The starting design was an 83-residue minibinder set against a largely helical face of NusB, a transcription antitermination factor from a Clostridiales bacterium.

Target sequence: MRSAAREVVFKYIFSRNFNGEDPALYRSLCEEFKLKGDSKIFADKLLKTVISHNDEILKEIESLVVGYKLDRIYNADRCLLVMAIAELKYMDTPVAVVIDEAVVLAGTYSTDKSVDFVNGVLAKYAADLKCTK

Starting binder sequence: SRFFELELIARPADDLSKEVGRVSLPLSVKTDKEGDDEATVSAKLQKKVDDVVKQFLNDLKFRTGLTDFVIDQKVVETKSVDN

Computed backbone of the complex, before any changes:
Amino acid sequence: MRSAAREVVFKYIFSRNFNGEDPALYRSLCEEFKLKGDSKIFADKLLKTVISHNDEILKEIESLVVGYKLDRIYNADRCLLVMAIAELKYMDTPVAVVIDEAVVLAGTYSTDKSVDFVNGVLAKYAADLKCTK
Amino acid sequence: SRFFELELIARPADDLSKEVGRVSLPLSVKTDKEGDDEATVSAKLQKKVDDVVKQFLNDLKFRTGLTDFVIDQKVVETKSVDN
């Protein structure tokens, strides 16, 4: 249920690089994935959180991936990281759920190396976040 | 707006039996008021497809260390159920 919501938000965020802001496209994706009720509310909140905090989160990712420029991160992986961190930082989803869902999406839309990379970055971020709470 | 699904599949130029990358994403073409003609829609769509292919190739180069790929692309219009 929420997995489909995350997939919709990921697809929209990734495509936003090419389509720009497109509320009609987002609505079309929600319909395609049959998001209803709580799943739709979750997707809307997740998307709003990502858009509101995108630049801040990108700076945090740069600090976590020492020795890498942000433009060296595969675009799909970067979108997954931004979405997952938005959920970790600003929503009340348990850390393990956020990381597991991001890893599943990386396996679907990226590679084995991306799965390990996304998992490693998110685990480090979650550890840092726990220390500041 | 009209919506499309783009699929790209990449293979190394020297080994067409192997798939090294795949992407699928939605594309939207914004149409004026009552819609653009088909030629205008096709041109707008092609421009977006070209941008996606360029980024896909750049990402593949970083991920694989390869420089030459064969890209298969498919674009299908997705149906809307609204009136």
């Amino acid at each position: 249920m929420r997995s489909a919501a995350r997939e919709v938000v990921f697809k929209y965020i990734f495509s936003r690089n090419f389509n720009g802001e497109d509320p009609a496209l987002y609505r079309s994706l929600c319909e395609e994935f049959k998001l209803k009720g709580d799943s739709k509310i979750f997707a809307d909140k997740l998307l709003k959180t990502v858009i509101s905090h995108n630049d801040e989160i990108l700076k945090e990712i740069e600090s976590l991936v020492v020795g890498y420029k942000l433009d060296r991160i595969y675009n799909a992986d970067r979108c997954l990281l931004v979405m997952a961190i938005a959920e970790l930082k600003y929503m009340d989803t348990p850390v393990a759920v956020v990381i597991d869902e991001a890893v599943v999406l990386a396996g679907t839309y990226s590679t084995d190396k991306s799965v390990d990379f996304v998992n490693g970055v998110l685990a480090k971020y979650a550890a840092d976040l726990k220390c500041t709470k | 707006s009209r919506f499309f699904e783009l699929e790209l599949i990449a293979r190394p130029a020297d080994d067409l039996s192997k798939e090294v990358g795949r992407v699928s994403l939605p594309l939207s073409v914004k149409t004026d008021k009552e819609g653009d003609d088909e030629a205008t829609v096709s041109a707008k769509l092609q421009k977006k497809v070209d941008d996606v292919v360029k980024q896909f190739l750049n990402d593949l180069k970083f991920r694989t260390g390869l420089t030459d790929f064969v890209i298969d692309q498919k674009v299908v219009e997705t149906k809307s159920v609204d009136n």

The binder's first strand laid Phe3 on the target's Ala24, Leu25 and Ser28, and paired Glu5 with the target's Lys11. Its second strand ran across the target's Phe14, Ser15 and Phe18, with backbone hydrogen bonds to Asn19, while its helix covered the target's Phe18, Tyr74 and Asn75. Every structure and binding outcome described here was computed, not measured.

The first design carried Ser24Ile, and its predicted effect on binding was positive. The serine, on the second strand, had only grazed the target's Lys11 and Tyr109, whereas isoleucine packed against Tyr109. A branched, hydrophobic side chain plausibly suited both the strand and the aromatic ring. The binder also traded hydrogen bonds to the target's Asn19 and Asn75 for backbone bonds to Tyr74 and Ser15. This design became the parent, the basis for further mutation and comparison.

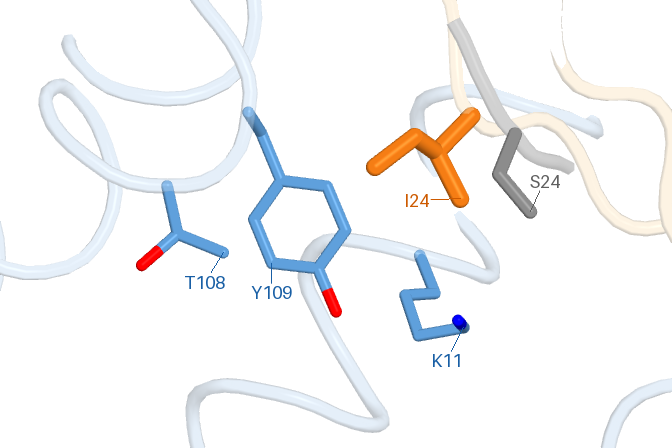
Ser24Ile beside the target's Lys11, Thr108 and Tyr109, with the old side chain in gray, the new one in orange and target residues in blue. The close-ups each come from a single predicted structure, whose polar contacts are dashed; a bond that most other predictions lack is treated as absent in the text.

Ser80Asp probably made little difference to binding. This loop serine had brushed the target's Glu31; aspartate found no steady partner, and the binder's Val81 left Glu31 too. These contacts seemed peripheral, and the parent was kept.

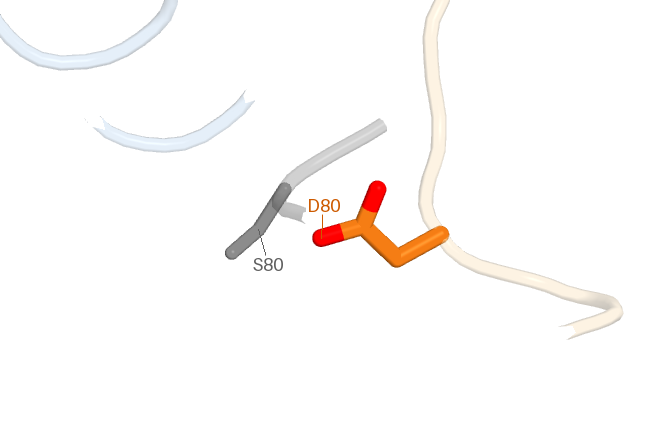
Ser80Asp, with the old binder overlaid on the new pose and no target residue near enough to draw.

When Phe62Leu was introduced, the modelled complex was about as tight as before. The phenylalanine, on the helix, had rested against the target's Arg72, and leucine gave up that contact at no evident cost. The parent stayed.

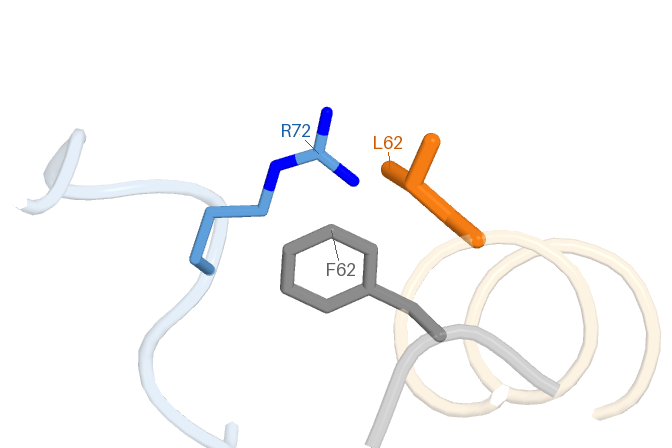
Phe62Leu near the target's Arg72.

With Ile24Met, predicted binding went down sharply, and isoleucine was retained. Methionine still reached the target's Tyr109 and added Thr108, but the hydrogen-bond exchange seen with Ser24Ile was reversed. A longer, more flexible side chain may have seated the strand less well despite touching more of the target.

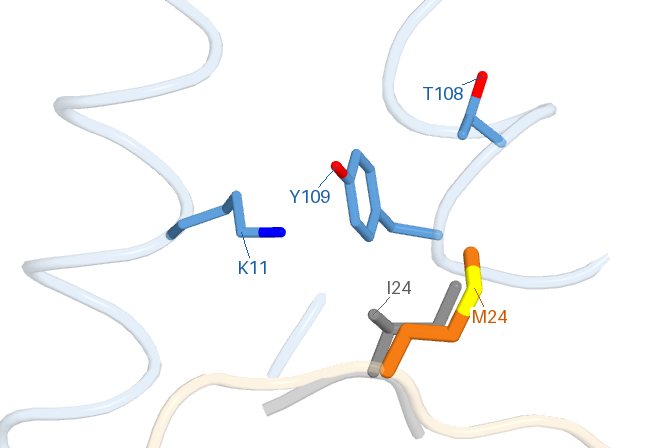
Ile24Met with the target's Lys11, Thr108 and Tyr109.

The computed effect of Arg63His was favorable. Histidine preserved this helix position's packing against the target's Tyr74 and added a hydrogen bond to the backbone of Arg72, so a compact polar ring seemed to fit better than a long cation. The binder's Arg22 exchanged its bond to the target's Tyr74 for one to the Thr108 backbone, and the binder regained a backbone bond to Asn19 while losing a salt bridge to Asp22. This became the parent.

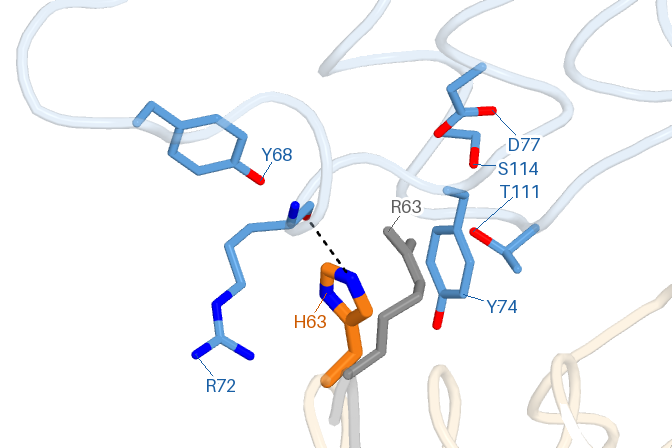
Arg63His among target residues including Arg72, Tyr74, Asp77 and Thr111.

Gly21Lys/Pro26Ala/Leu60Lys/Asp82Glu was predicted to impair binding severely. The proline, on the second strand, had nestled among the target's Lys11, Ser15, Leu25 and Leu29; alanine held only the leucines and the backbone bond to Asn19. Both new lysines made only glancing contacts, and Glu82 lost the salt bridge that aspartate had made with the target's Arg27. The pose shifted, bringing the binder's Lys61 near the like-charged Arg78 of the target. Losing the proline was a plausible cause, but could not be separated from the other changes. None was kept.

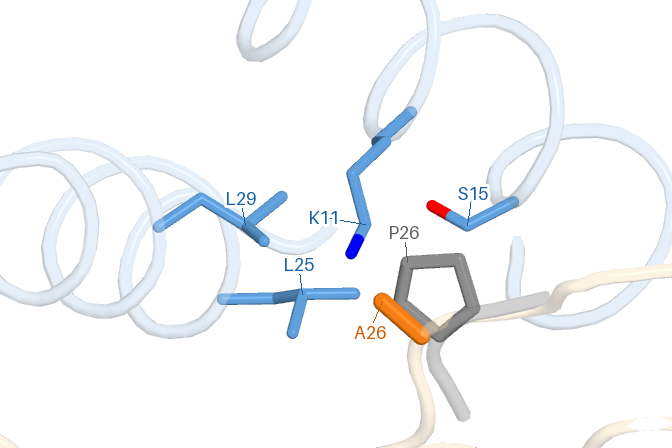
Pro26Ala against the target's Lys11, Ser15, Leu25 and Leu29.

When Gln55Ala was introduced, the predicted complex was neither tighter nor weaker. Alanine still packed from the helix onto the target's Phe18, so glutamine's length seemed dispensable. The binder's Asp59 gained hydrogen bonds to the target's Asn75, while the binder's Pro26 lost its bond to Asn19. The parent was unchanged.

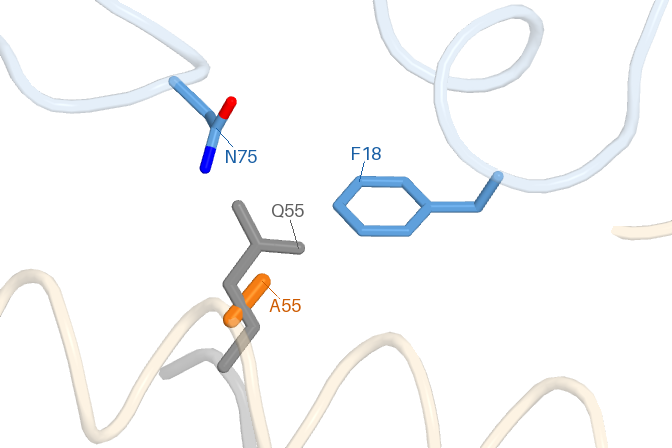
Gln55Ala beside the target's Phe18 and Asn75.

With Phe62Tyr, computed binding stayed flat. Tyrosine lay against the target's Arg72 as phenylalanine had, its hydroxyl finding no new partner, and it was not adopted.

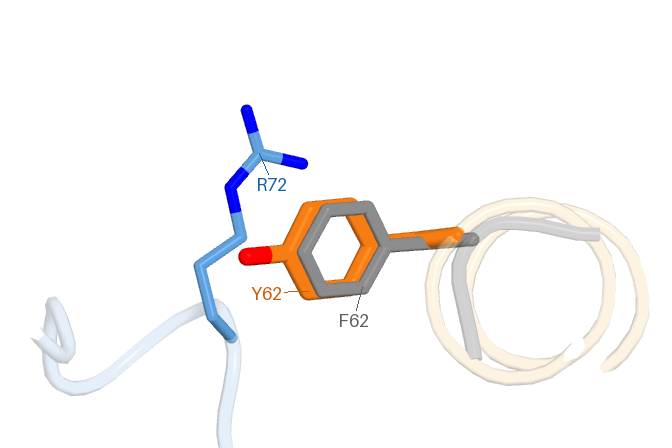
Phe62Tyr next to the target's Arg72.

Ile24Met, now in the His63 parent, had a negative predicted effect, though a smaller one than before. Methionine again touched the target's Thr108 and Tyr109, while the binder's Arg22 and Pro26 lost their hydrogen bonds to the target's Thr108 and Ser15. Hydrophobicity alone appeared insufficient, and isoleucine stayed.

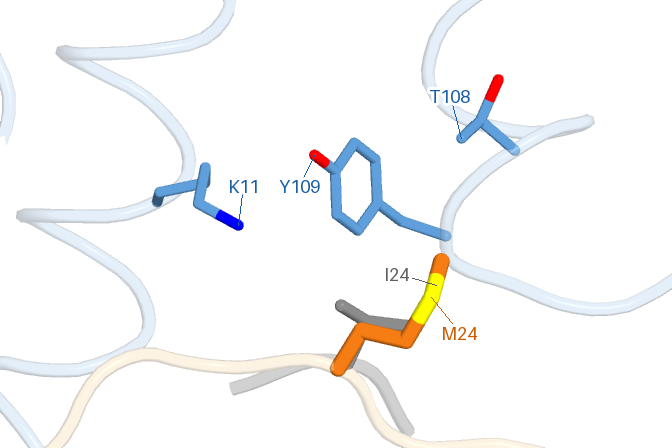
Ile24Met alongside the target's Lys11, Thr108 and Tyr109.

Glu5Leu/Arg22Met/Leu25His/Asp82Glu probably weakened binding greatly. No reliable pose emerged, so only the old contacts could be read. The mutations replaced the binder's salt-bridge partners for the target's Lys11 and Arg27, removed the arginine bonded to the Thr108 backbone, and put a polar ring where leucine had packed on the target's Phe14, Ser15 and Phe18. Any of these could have contributed, and the parent stood.

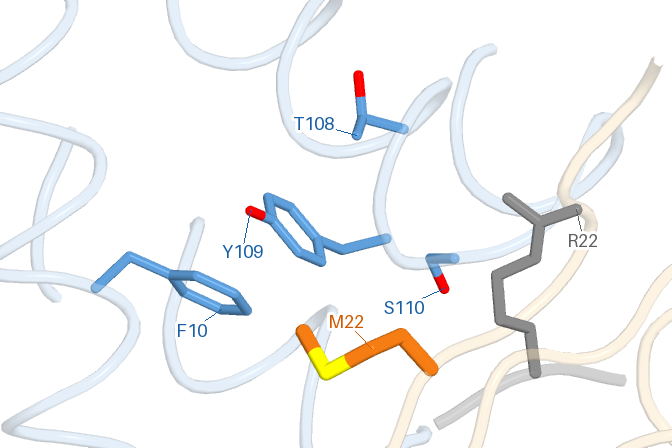
Arg22Met near the target's Phe10, Thr108, Tyr109 and Ser110.

When Ser42Ala was introduced, the modelled complex was essentially no different in strength. Neither side chain at this helix position had lasting contact with the target, and serine was retained.

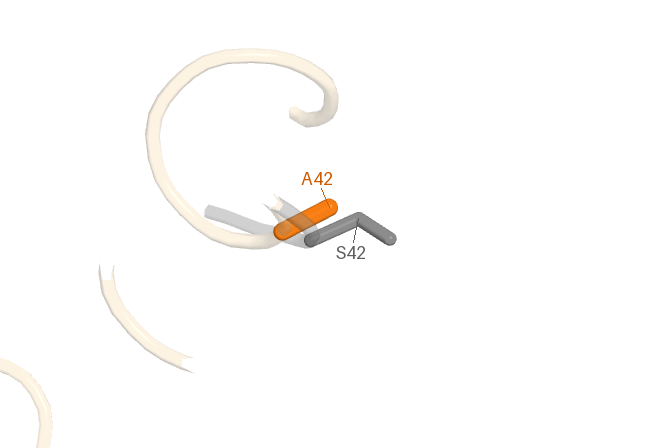
Ser42Ala, with no target residue within drawing range.

With the reversion Ile24Ser, predicted binding went down. Packing on the target's Tyr109 gave way to light touches on Lys11, Phe14 and Tyr109, and the same two hydrogen bonds disappeared as with methionine in this parent. Serine seemed too small to brace the strand, so isoleucine remained.

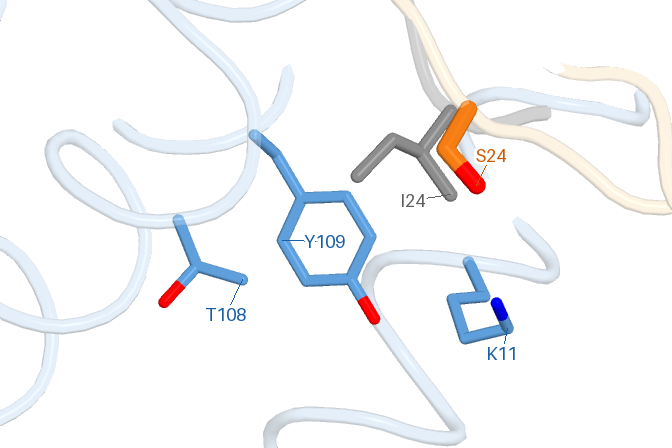
Ile24Ser with the target's Lys11, Thr108 and Tyr109.

The predicted effect of Val23Ala/Phe56Leu/Phe62Lys/Val70Ala was positive. Ala23 loosened the valine's contact with the target's Phe14, and Lys62 only skimmed the target's Asp71 and Arg72, where phenylalanine had packed on Arg72. Binder positions 56 and 70 had no steady target contact before or after. The gains lay elsewhere: the binder's Arg22 added hydrogen bonds to the backbone of the target's Gly107 and Ser110, and the binder's Ser28 packed on Asn19, although the bond to Ser15 was lost. Smaller side chains may have let the binder settle differently, but no single mutation could be credited. All four passed into the new parent.

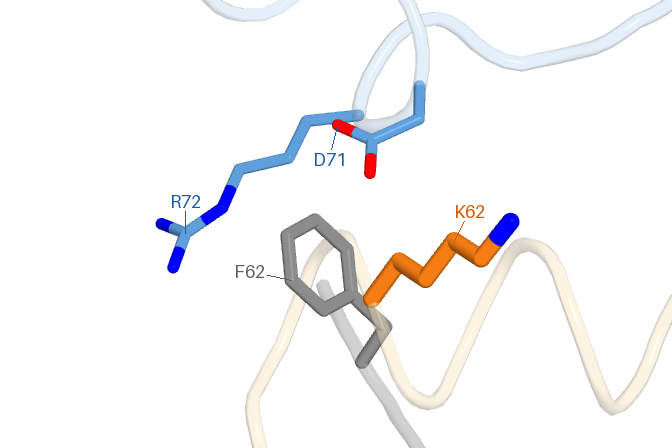
Phe62Lys near the target's Asp71 and Arg72.

Phe3Glu/Glu5Val/Arg22Ile/Lys62Tyr was expected to impair binding heavily, and yielded no trustworthy pose. It put a charge where phenylalanine had covered the target's Ala24, Leu25 and Ser28, and removed the acid paired with Lys11. Isoleucine could not supply the arginine's hydrogen bonds to the target's backbone from Gly107 to Ser110. Tyrosine at binder position 62 had been tolerated earlier, making it the least likely culprit. The parent was kept.

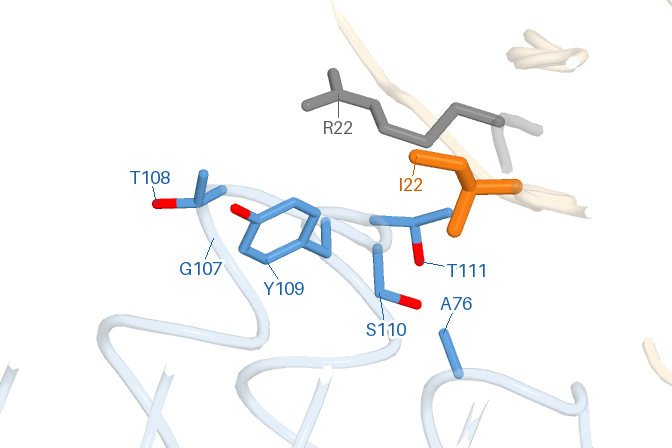
Arg22Ile beside target residues including Gly107, Thr108, Tyr109 and Ser110.

When Phe3Leu was introduced, the computed complex was about equally tight. Leucine kept only the target's Leu25 from the phenylalanine's patch, while the binder's Lys79 gained a salt bridge to the target's Glu31. An aromatic ring seemed optional here, but the mutation was not carried forward.

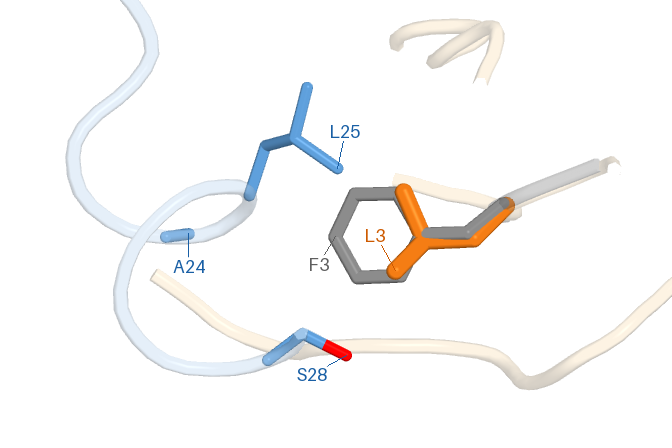
Phe3Leu over the target's Ala24, Leu25 and Ser28.

With Arg22Gln/Val52Glu/Leu60Phe/His63Tyr, predicted binding fell steeply, and the complex could not be placed with confidence. Glutamine lacked arginine's reach and charge, and glutamate replaced a valine that had packed on the target's Phe18. The other two mutations enlarged side chains lying against the target's Tyr74, one of them the histidine bonded to the Arg72 backbone. Their separate effects were unresolved, and none was adopted.

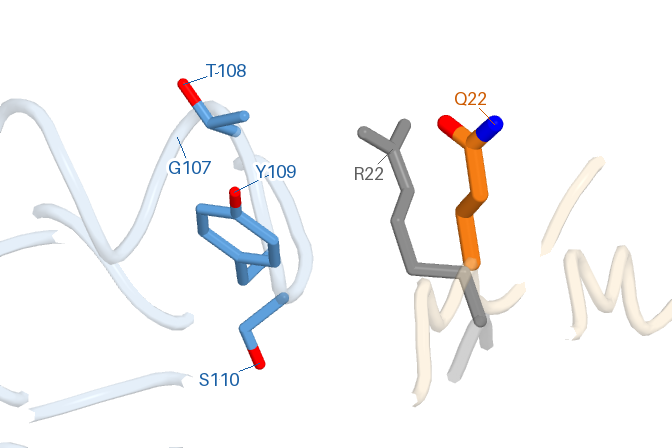
Arg22Gln, overlaid on the parent's pose, with the target's Gly107, Thr108, Tyr109 and Ser110.

The best design overall therefore carried Val23Ala/Ser24Ile/Phe56Leu/Phe62Lys/Arg63His/Val70Ala. It had a confidently modelled interface and was predicted to bind far better than the starting design.

Final binder sequence: SRFFELELIARPADDLSKEVGRAILPLSVKTDKEGDDEATVSAKLQKKVDDVVKQLLNDLKKHTGLTDFAIDQKVVETKSVDN

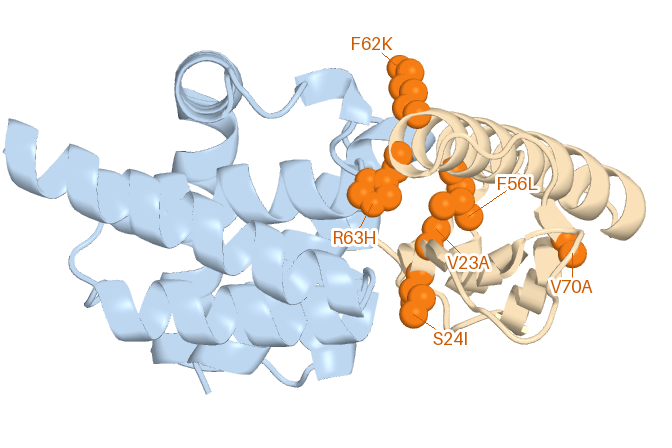
The whole final complex, with the target in pale blue, the binder in pale orange and side chains that differ from the start as orange spheres.

For this face of NusB, the predictions favored a binder anchored through its second strand and helix. The clearest preferences were isoleucine at binder position 24, against the target's Tyr109, and histidine at 63, packing on the target's Tyr74 and bonding to the Arg72 backbone. The models also supported keeping the binder's Arg22 for the target's backbone around Thr108, Leu25 and Val52 as nonpolar cover for the target's Phe18, Pro26 against the target's Ser15, Leu25 and Leu29, and Glu5 opposite the target's Lys11. That support was less direct, since these residues were changed only in combinations, although every design lacking Arg22 also lacked a reliable pose. Binder positions 3, 42, 55, 62 and 80 tolerated the single mutations tried. The predictions argued against serine or methionine at binder position 24 and, more tentatively, against placing polar or charged side chains on the target's hydrophobic patches or removing several polar anchors together.